# A minibinder against molybdopterin-guanine dinucleotide biosynthesis protein A

Target, from Actinomycetes: MTAWAAILLAGGRGARLGGADKPGLVIGGRTLLDRAIAAVDGAAAVVVVGPRRPTAAPVRWTRERVPGSGPVAALAAGLDAVDEVGLPDDAVVVVLAADLPSVSAATVGRLRAAVAKSGAVLIDDDGRDQWLLSAWRRDALRAVLPEHPENAALGQVLCLLGPARVADTDGSSADIDTPADLDAHSSSQGSHRL

Starting binder, 91 residues: MKKKIEELFGGKEVEFEAKIAGGQIKIKAKVGQFILEYDPVEDAFYIENVNKNEFFLLLDNKVYLWDYEKGAYVLLSEEEVKKHFADVKVQ

In silico complex, binder last:
């Protein structure tokens, strides 16, 4: 098994003070960010890109240089931090959104196993690529990232690597957007409609 | 911001350690049980009381406490700030 790292995208502009923050949303006693961290357990490094929040396990924190520059800029900042770890060129880098309530370590493992030549991306039930639930060779990811990543479209960049497509078999890509979604995930926490 | 931080700790001078990592300045300090980390993008400090598992944000000279149930920072009054920082220990 090759050494691997994870980049969790947990940001945008600075935290909303007194308001909800999706990675900070608590379901079943754990934040969504902590669920994402648990899904990448066993990584040699876990880098979270975004404003710092307390986490159950230690992680490395970083930020894109320009706030609000979009997910490609955040990914580039995360990869810079991963590169400081000193992993091999062919090490796998998992790219994960920090607001997925049902993401699992099993699905992350399947993505890592599928990276072959360049990478793997999860596809949801509608056949849509989940670019923030994906895994890549570190060298391939570095090579595809643009010099000027601000406001670039993540799928337009990552699709150039021709990733394997991995079916979502356990709902890891599911999101919480409605009161029904909250009821399906937890009744003990009450409604978390945000 | 350095002045506000020293005010939080009773006016004591706080020594910051600075390093450059990943093209960004990493500025940290430790004052007893408190660990401080600078966020240059937000121009803010994160402050952790490791003994009480309390996590604070210092932004625009205001102090916020992380509410673990809300998953959000909530603004503290000046009186609350004084209570949270009154018990600093030298380690």
């Amino acid at each position: 098994m090759t050494a691997w790292a994870a980049i969790l995208l947990a940001g945008g502009r600075g935290a909303r003070l007194g308001g909800a923050d999706k990675p900070g949303l608590v379901i079943g006693g754990r934040t969504l960010l902590d669920r994402a961290i648990a899904a990448v357990d066993g990584a040699a490094a876990v880098v979270v890109v975004g404003p710092r929040r307390p986490t159950a396990a230690p992680v490395r924190w970083t930020r894109e240089r320009v706030p609000g520059s979009g997910p490609v800029a955040a990914l580039a900042a995360g990869l810079d931090a991963v590169d400081e770890v000193g992993l091999p060129d062919d090490a796998v880098v998992v790219v994960l959104a920090a607001d997925l309530p049902s993401v699992s370590a099993a699905t992350v493992g399947r993505l890592r196993a599928a990276v072959a030549k360049s990478g793997a991306v999860l596809i949801d039930d509608d056949g849509r690529d989940q670019w923030l639930l994906s895994a890549w060779r570190r060298d391939a990811l570095r090579a595809v990232l643009p010099e000027h990543p601000e406001n670039a479209a993540l799928g337009q960049v990552l699709c150039l690597l021709g990733p394997a497509r991995v079916a979502d078999t356990d709902g890891s890509s599911a999101d919480i957007d409605t009161p029904a979604d909250l009821d399906a995930h937890s009744s003990s926490q009450g409604s978390h409609r945000l | 911001m350095k002045k506000k931080i020293e005010e939080l700790f009773g006016g004591k001078e706080v020594e910051f350690e600075a390093k450059i990592a990943g093209g960004q300045i990493k500025i940290k300090a430790k004052v007893g049980q408190f660990i401080l980390e600078y966020d240059p993008v937000e121009d803010a400090f994160y402050i952790e009381n490791v003994n009480k598992n309390e996590f604070f944000l210092l932004l625009d000279n205001k102090v916020y406490l992380w509410d673990y149930e809300k998953g959000a920072y909530v603004l503290l009054s000046e009186e609350e700030v004084k209570k949270h920082f009154a018990d600093v220990k030298v380690q």

The site was rich in arginine. It centred on two target stretches, P51–P54 and W61–P67, with helical residues such as R16, L17 and E84 nearby. The starting binder met target R52 and R63 with acidic side chains and laid aromatic rings against P51–P54.

All structures and outcomes here were computed, not measured, so each effect on binding is a prediction. Each variant was made from the parent, the best design up to that point, and all changes were in the binder.

## The strands and their connecting loops

K26F+E42L+F55D was predicted to weaken binding greatly. In the parent, binder E42 formed a salt bridge with target R63, binder F55 rested on target R52, R53 and P54, and binder K26 only grazed target W61 and T62. The variant could not be placed reliably. Losing the bridge or the ring could have been responsible, but the changes were not separated.

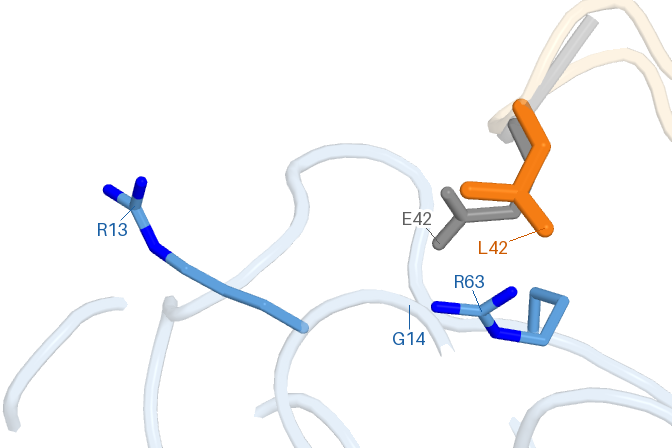
E42L laid onto the parent's pose, with the old side chain gray, the new one orange and target R13, G14 and R63 blue. The close-ups each come from a single predicted structure, whose polar contacts are dashed; the text goes by what most predictions agree on, which may be fewer bonds.

G71H, in strand 7, was a large predicted loss. The glycine had lain just within reach of target G24, and the histidine variant had no dependable pose. There may have been too little room for a ring.

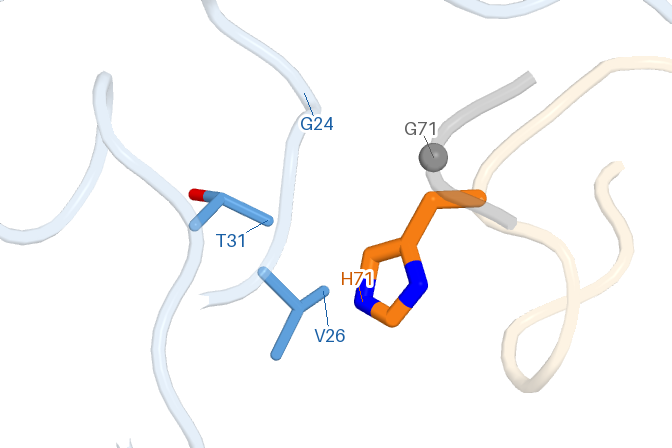
G71H with target G24, V26 and T31.

V41Y+L59Y+Y64M was expected to hurt. At binder loop position 41, tyrosine kept valine's contacts with target R63 and P67 and added R65. Binder Y59 reached target R16 and L17, where leucine had made no lasting contact, and M64 stayed against target L17. Binder L57 also gained target R16. These added contacts did not explain the loss.

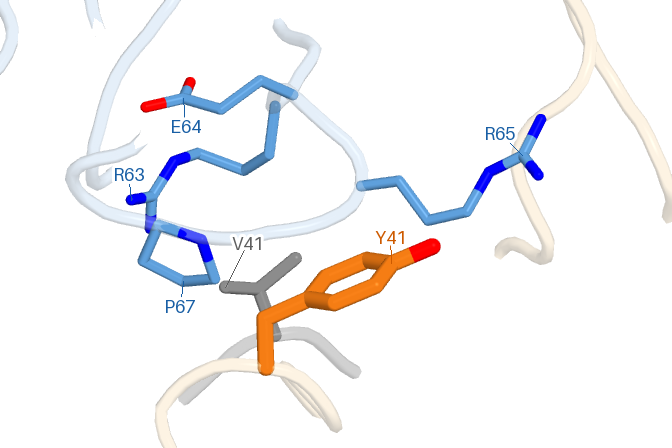
V41Y with target R63, E64, R65 and P67.

G71N was far less likely to bind, by the model. Like histidine, the smaller asparagine replaced a glancing contact with target G24 and left no trustworthy pose. Both results suggested that the position needed either glycine's small size or the backbone angles it allows.

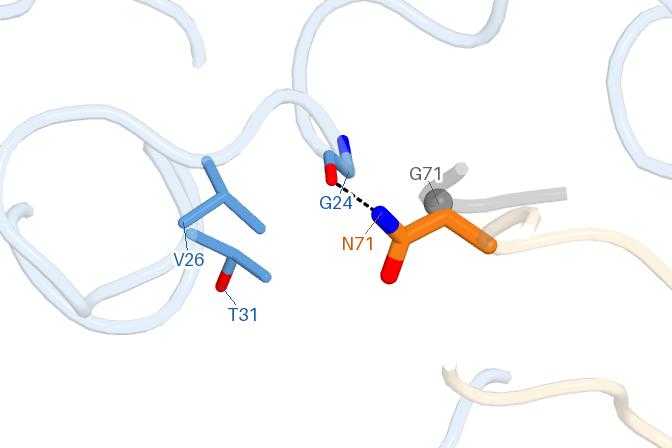
G71N with target G24, V26 and T31.

K26Y, in strand 2, left predicted binding about level. Tyrosine turned lysine's faint contact into a hydrogen bond to the backbone of target W61, while binder E42 and D60 gained polar contacts with target R16. These brought no clear advantage, and the starting design remained the parent.

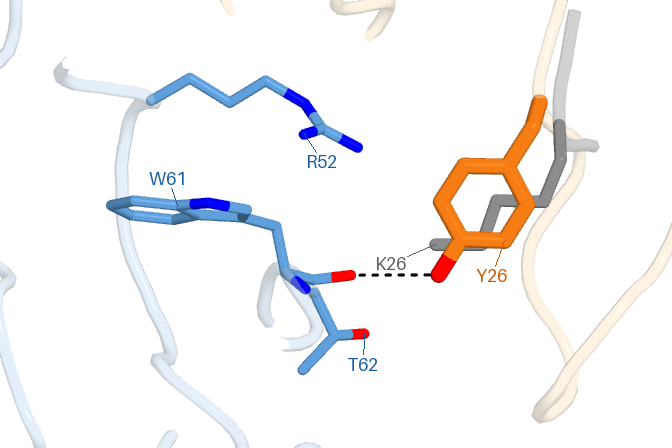
K26Y with target R52, W61 and T62.

## The rings around target P51–P54

Y68L was inferior by the score. The binder's loop tyrosine had leaned on target P54, whereas leucine only brushed target V26. Binder F55 also slipped off target R52 and R53.

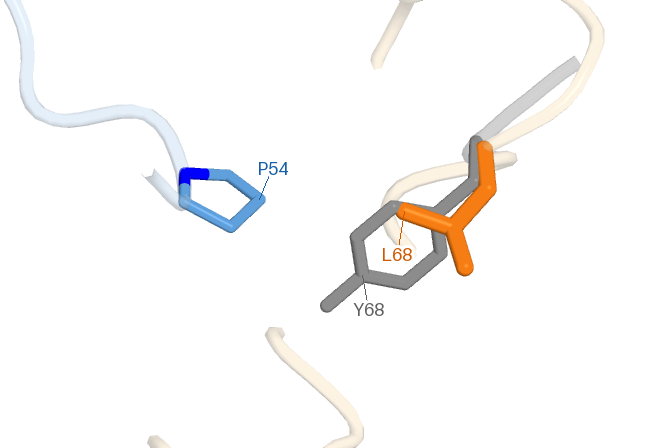
Y68L with target P54.

Y68F made no appreciable predicted difference and was not kept. Phenylalanine stayed on target P54, although binder F55 lost the same contacts as with leucine. The comparison pointed to the ring, whose flat face suits proline, as the useful feature, with the hydroxyl dispensable.

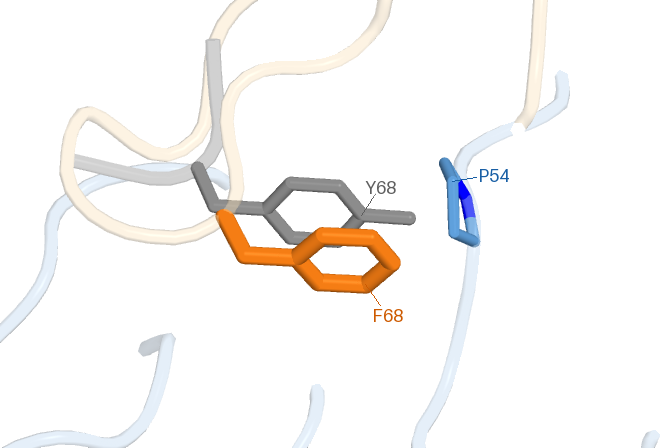
Y68F with target P54.

Y46E, in strand 4, was predicted to weaken binding severely. Tyrosine had covered target P51 and R52 and hydrogen-bonded to the R52 backbone. With glutamate, no convincing complex emerged. An acid apparently could not replace the ring and its hydrogen bond, even beside an arginine.

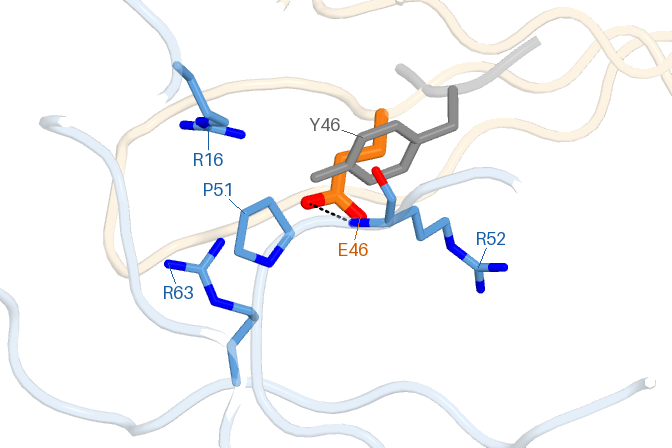
Y46E with target R16, P51, R52 and R63.

## The target helices and the edges of the site

G22A was a predicted gain and became the parent. This binder loop residue kept its backbone hydrogen bond to target E84, and the new methyl group settled against target D80, A81 and E84. It probably filled a small space along the helix, and may also have stiffened the loop.

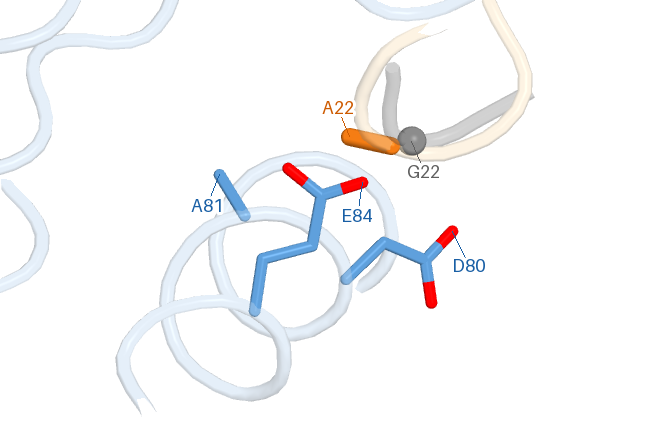
G22A with target D80, A81 and E84.

Q24L+L59Y+A72N was expected to help and was carried forward. In strand 2, binder Q24 had hydrogen-bonded to target T62 and the R63 backbone. Leucine instead lay against R63, whose side chain has a hydrocarbon stem. Binder N72 made hydrogen bonds to the backbone of target A15 and G19, where alanine had had no regular partner.

Binder position 59 went from resting on target R16 to skimming R13, and binder E42 lost a salt bridge it had made with R16 in the parent. The contacts made positions 24 and 72 the likelier contributors, but no variant isolated either.

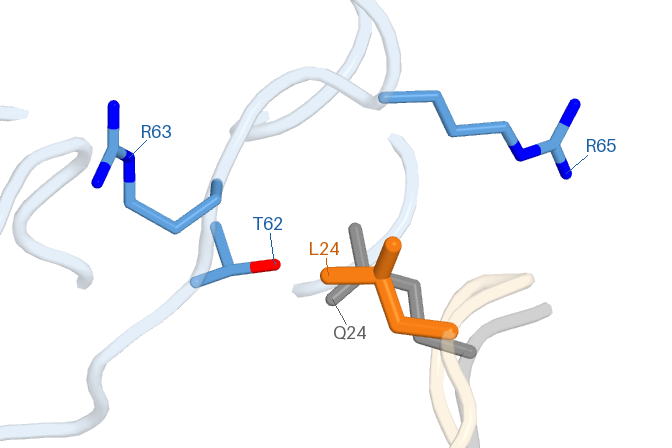
Q24L with target T62, R63 and R65.

## The target's arginines

E42D was predicted to strengthen binding and was retained. In the parent, the loop glutamate bridged target R13 and R63, while the shorter aspartate paired with R16 and R63. Binder D39 gained packing against target R63, and binder W66 against target G24, though binder Y46 left target P51. With the charge unchanged, better placement of the carboxylate was a plausible cause.

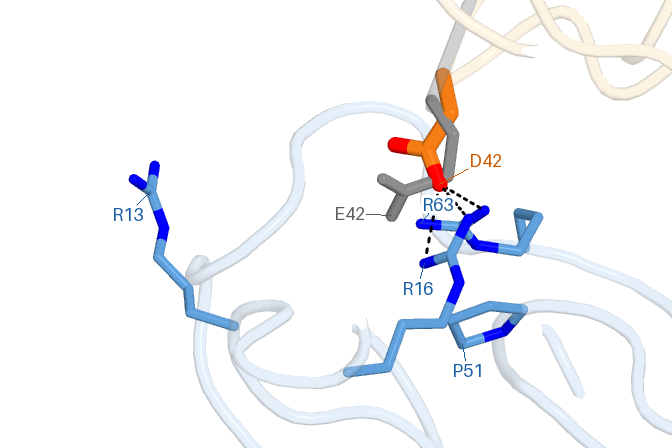
E42D with target R13, R16, P51 and R63.

D39E+P40E was superior by the score, giving a new parent. In strand 3, binder E39 preserved aspartate's packing and salt bridge with target R63. In the adjoining loop, E40 formed a salt bridge with target R65, where proline had made no consistent contact. Binder L24 also reached R65, while binder W66 lost target G24. The new charge pair was an attractive explanation, although neither change was tried alone.

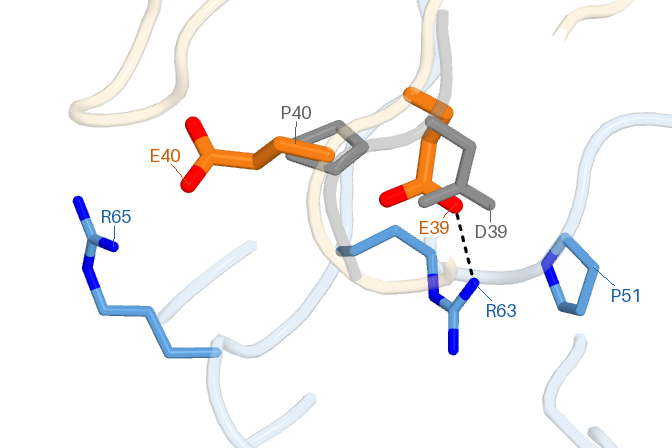
D39E+P40E with target P51, R63 and R65.

F55N, in strand 5, brought a steep predicted loss. Phenylalanine had spanned target R52, R53 and P54, but asparagine touched only P54. Binder L24 lost target R65, binder E39 lost its bridge to target R63, and binder Y46 lost its hydrogen bond to target R52. The large ring seemed to help seat the wider interface.

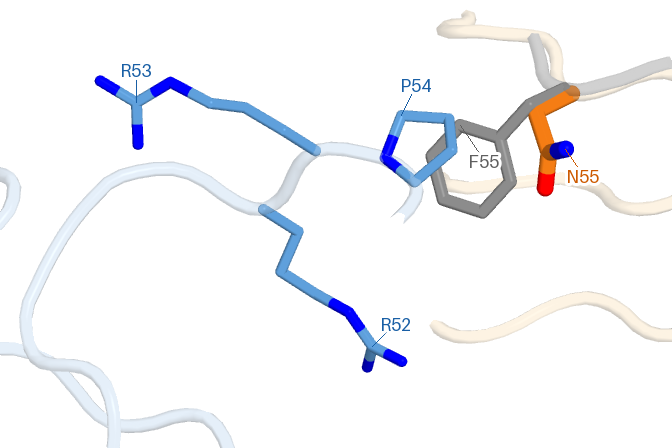
F55N with target R52, R53 and P54.

E37M+F55Y was about as likely to bind as the parent, by the model, and was set aside. In strand 3, binder M37 replaced a salt bridge to target R52 with packing, and binder Y55 held target R53 and P54 but not R52. Binder E39 switched from target R63 to R52, perhaps compensating for the missing acid. Binder K26 came near the like charge of R52, and binder D42 lost its bridge to target R16. Keeping a ring at 55 may have made this rearrangement tolerable.

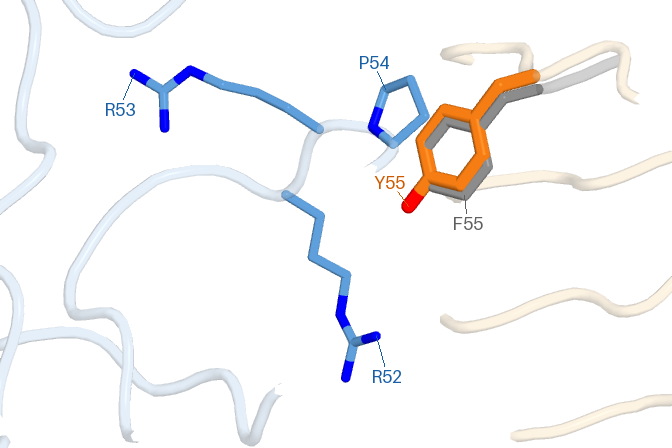
F55Y with target R52, R53 and P54.

V41E was expected to hurt badly. Valine had nestled against target R63, R65 and P67, and glutamate lost the proline contact. Binder E39 and E40 also lost their salt bridges to target R63 and R65. Another acid among binder E39, E40 and D42 probably crowded like charges while removing a useful nonpolar contact.

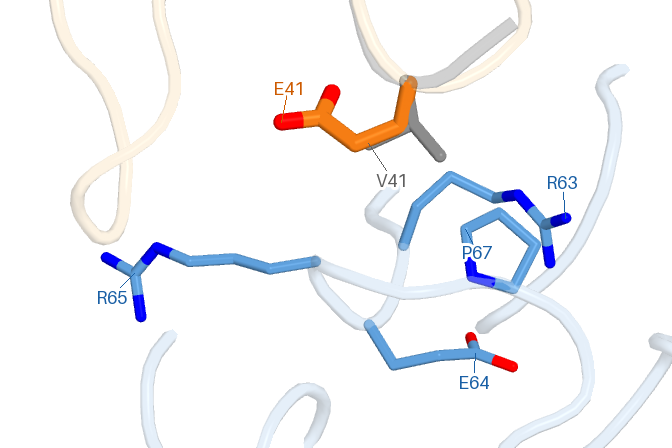
V41E with target R63, E64, R65 and P67.

## The whole interface

The best design came from the D39E+P40E variant and carried G22A+Q24L+D39E+P40E+E42D+L59Y+A72N. It was far superior to the start by the score, and its interface was modelled with confidence.

Final binder: MKKKIEELFGGKEVEFEAKIAAGLIKIKAKVGQFILEYEEVDDAFYIENVNKNEFFLLYDNKVYLWDYEKGNYVLLSEEEVKKHFADVKVQ

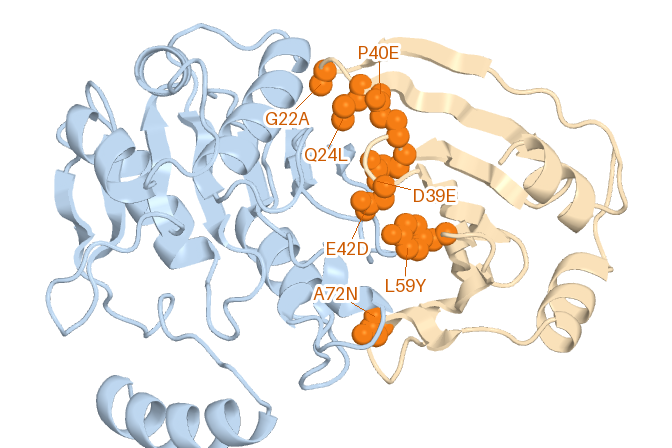
The final complex, with the target pale blue, the binder pale orange and side chains that differ from the start as orange spheres.

The predictions favored aromatic rings at binder positions 46, 55 and 68 against target P51–P54, with W66 and Y73 alongside but never varied. They favored acids at binder 39, 40 and 42, aspartate at the last, to meet target R63, R65 and R16, with a nonpolar valine between them at 41. At the edges, they favored alanine at 22 against the target helix and, as a set, binder L24, Y59 and N72.

They argued against replacing binder G71, trading the rings at 46, 55 or 68 for nonaromatic side chains, and putting acids at 41 or 46. Even on this arginine-rich surface, negative charge was favored only where it reached an arginine without displacing a ring or a nonpolar side chain already in contact with the target.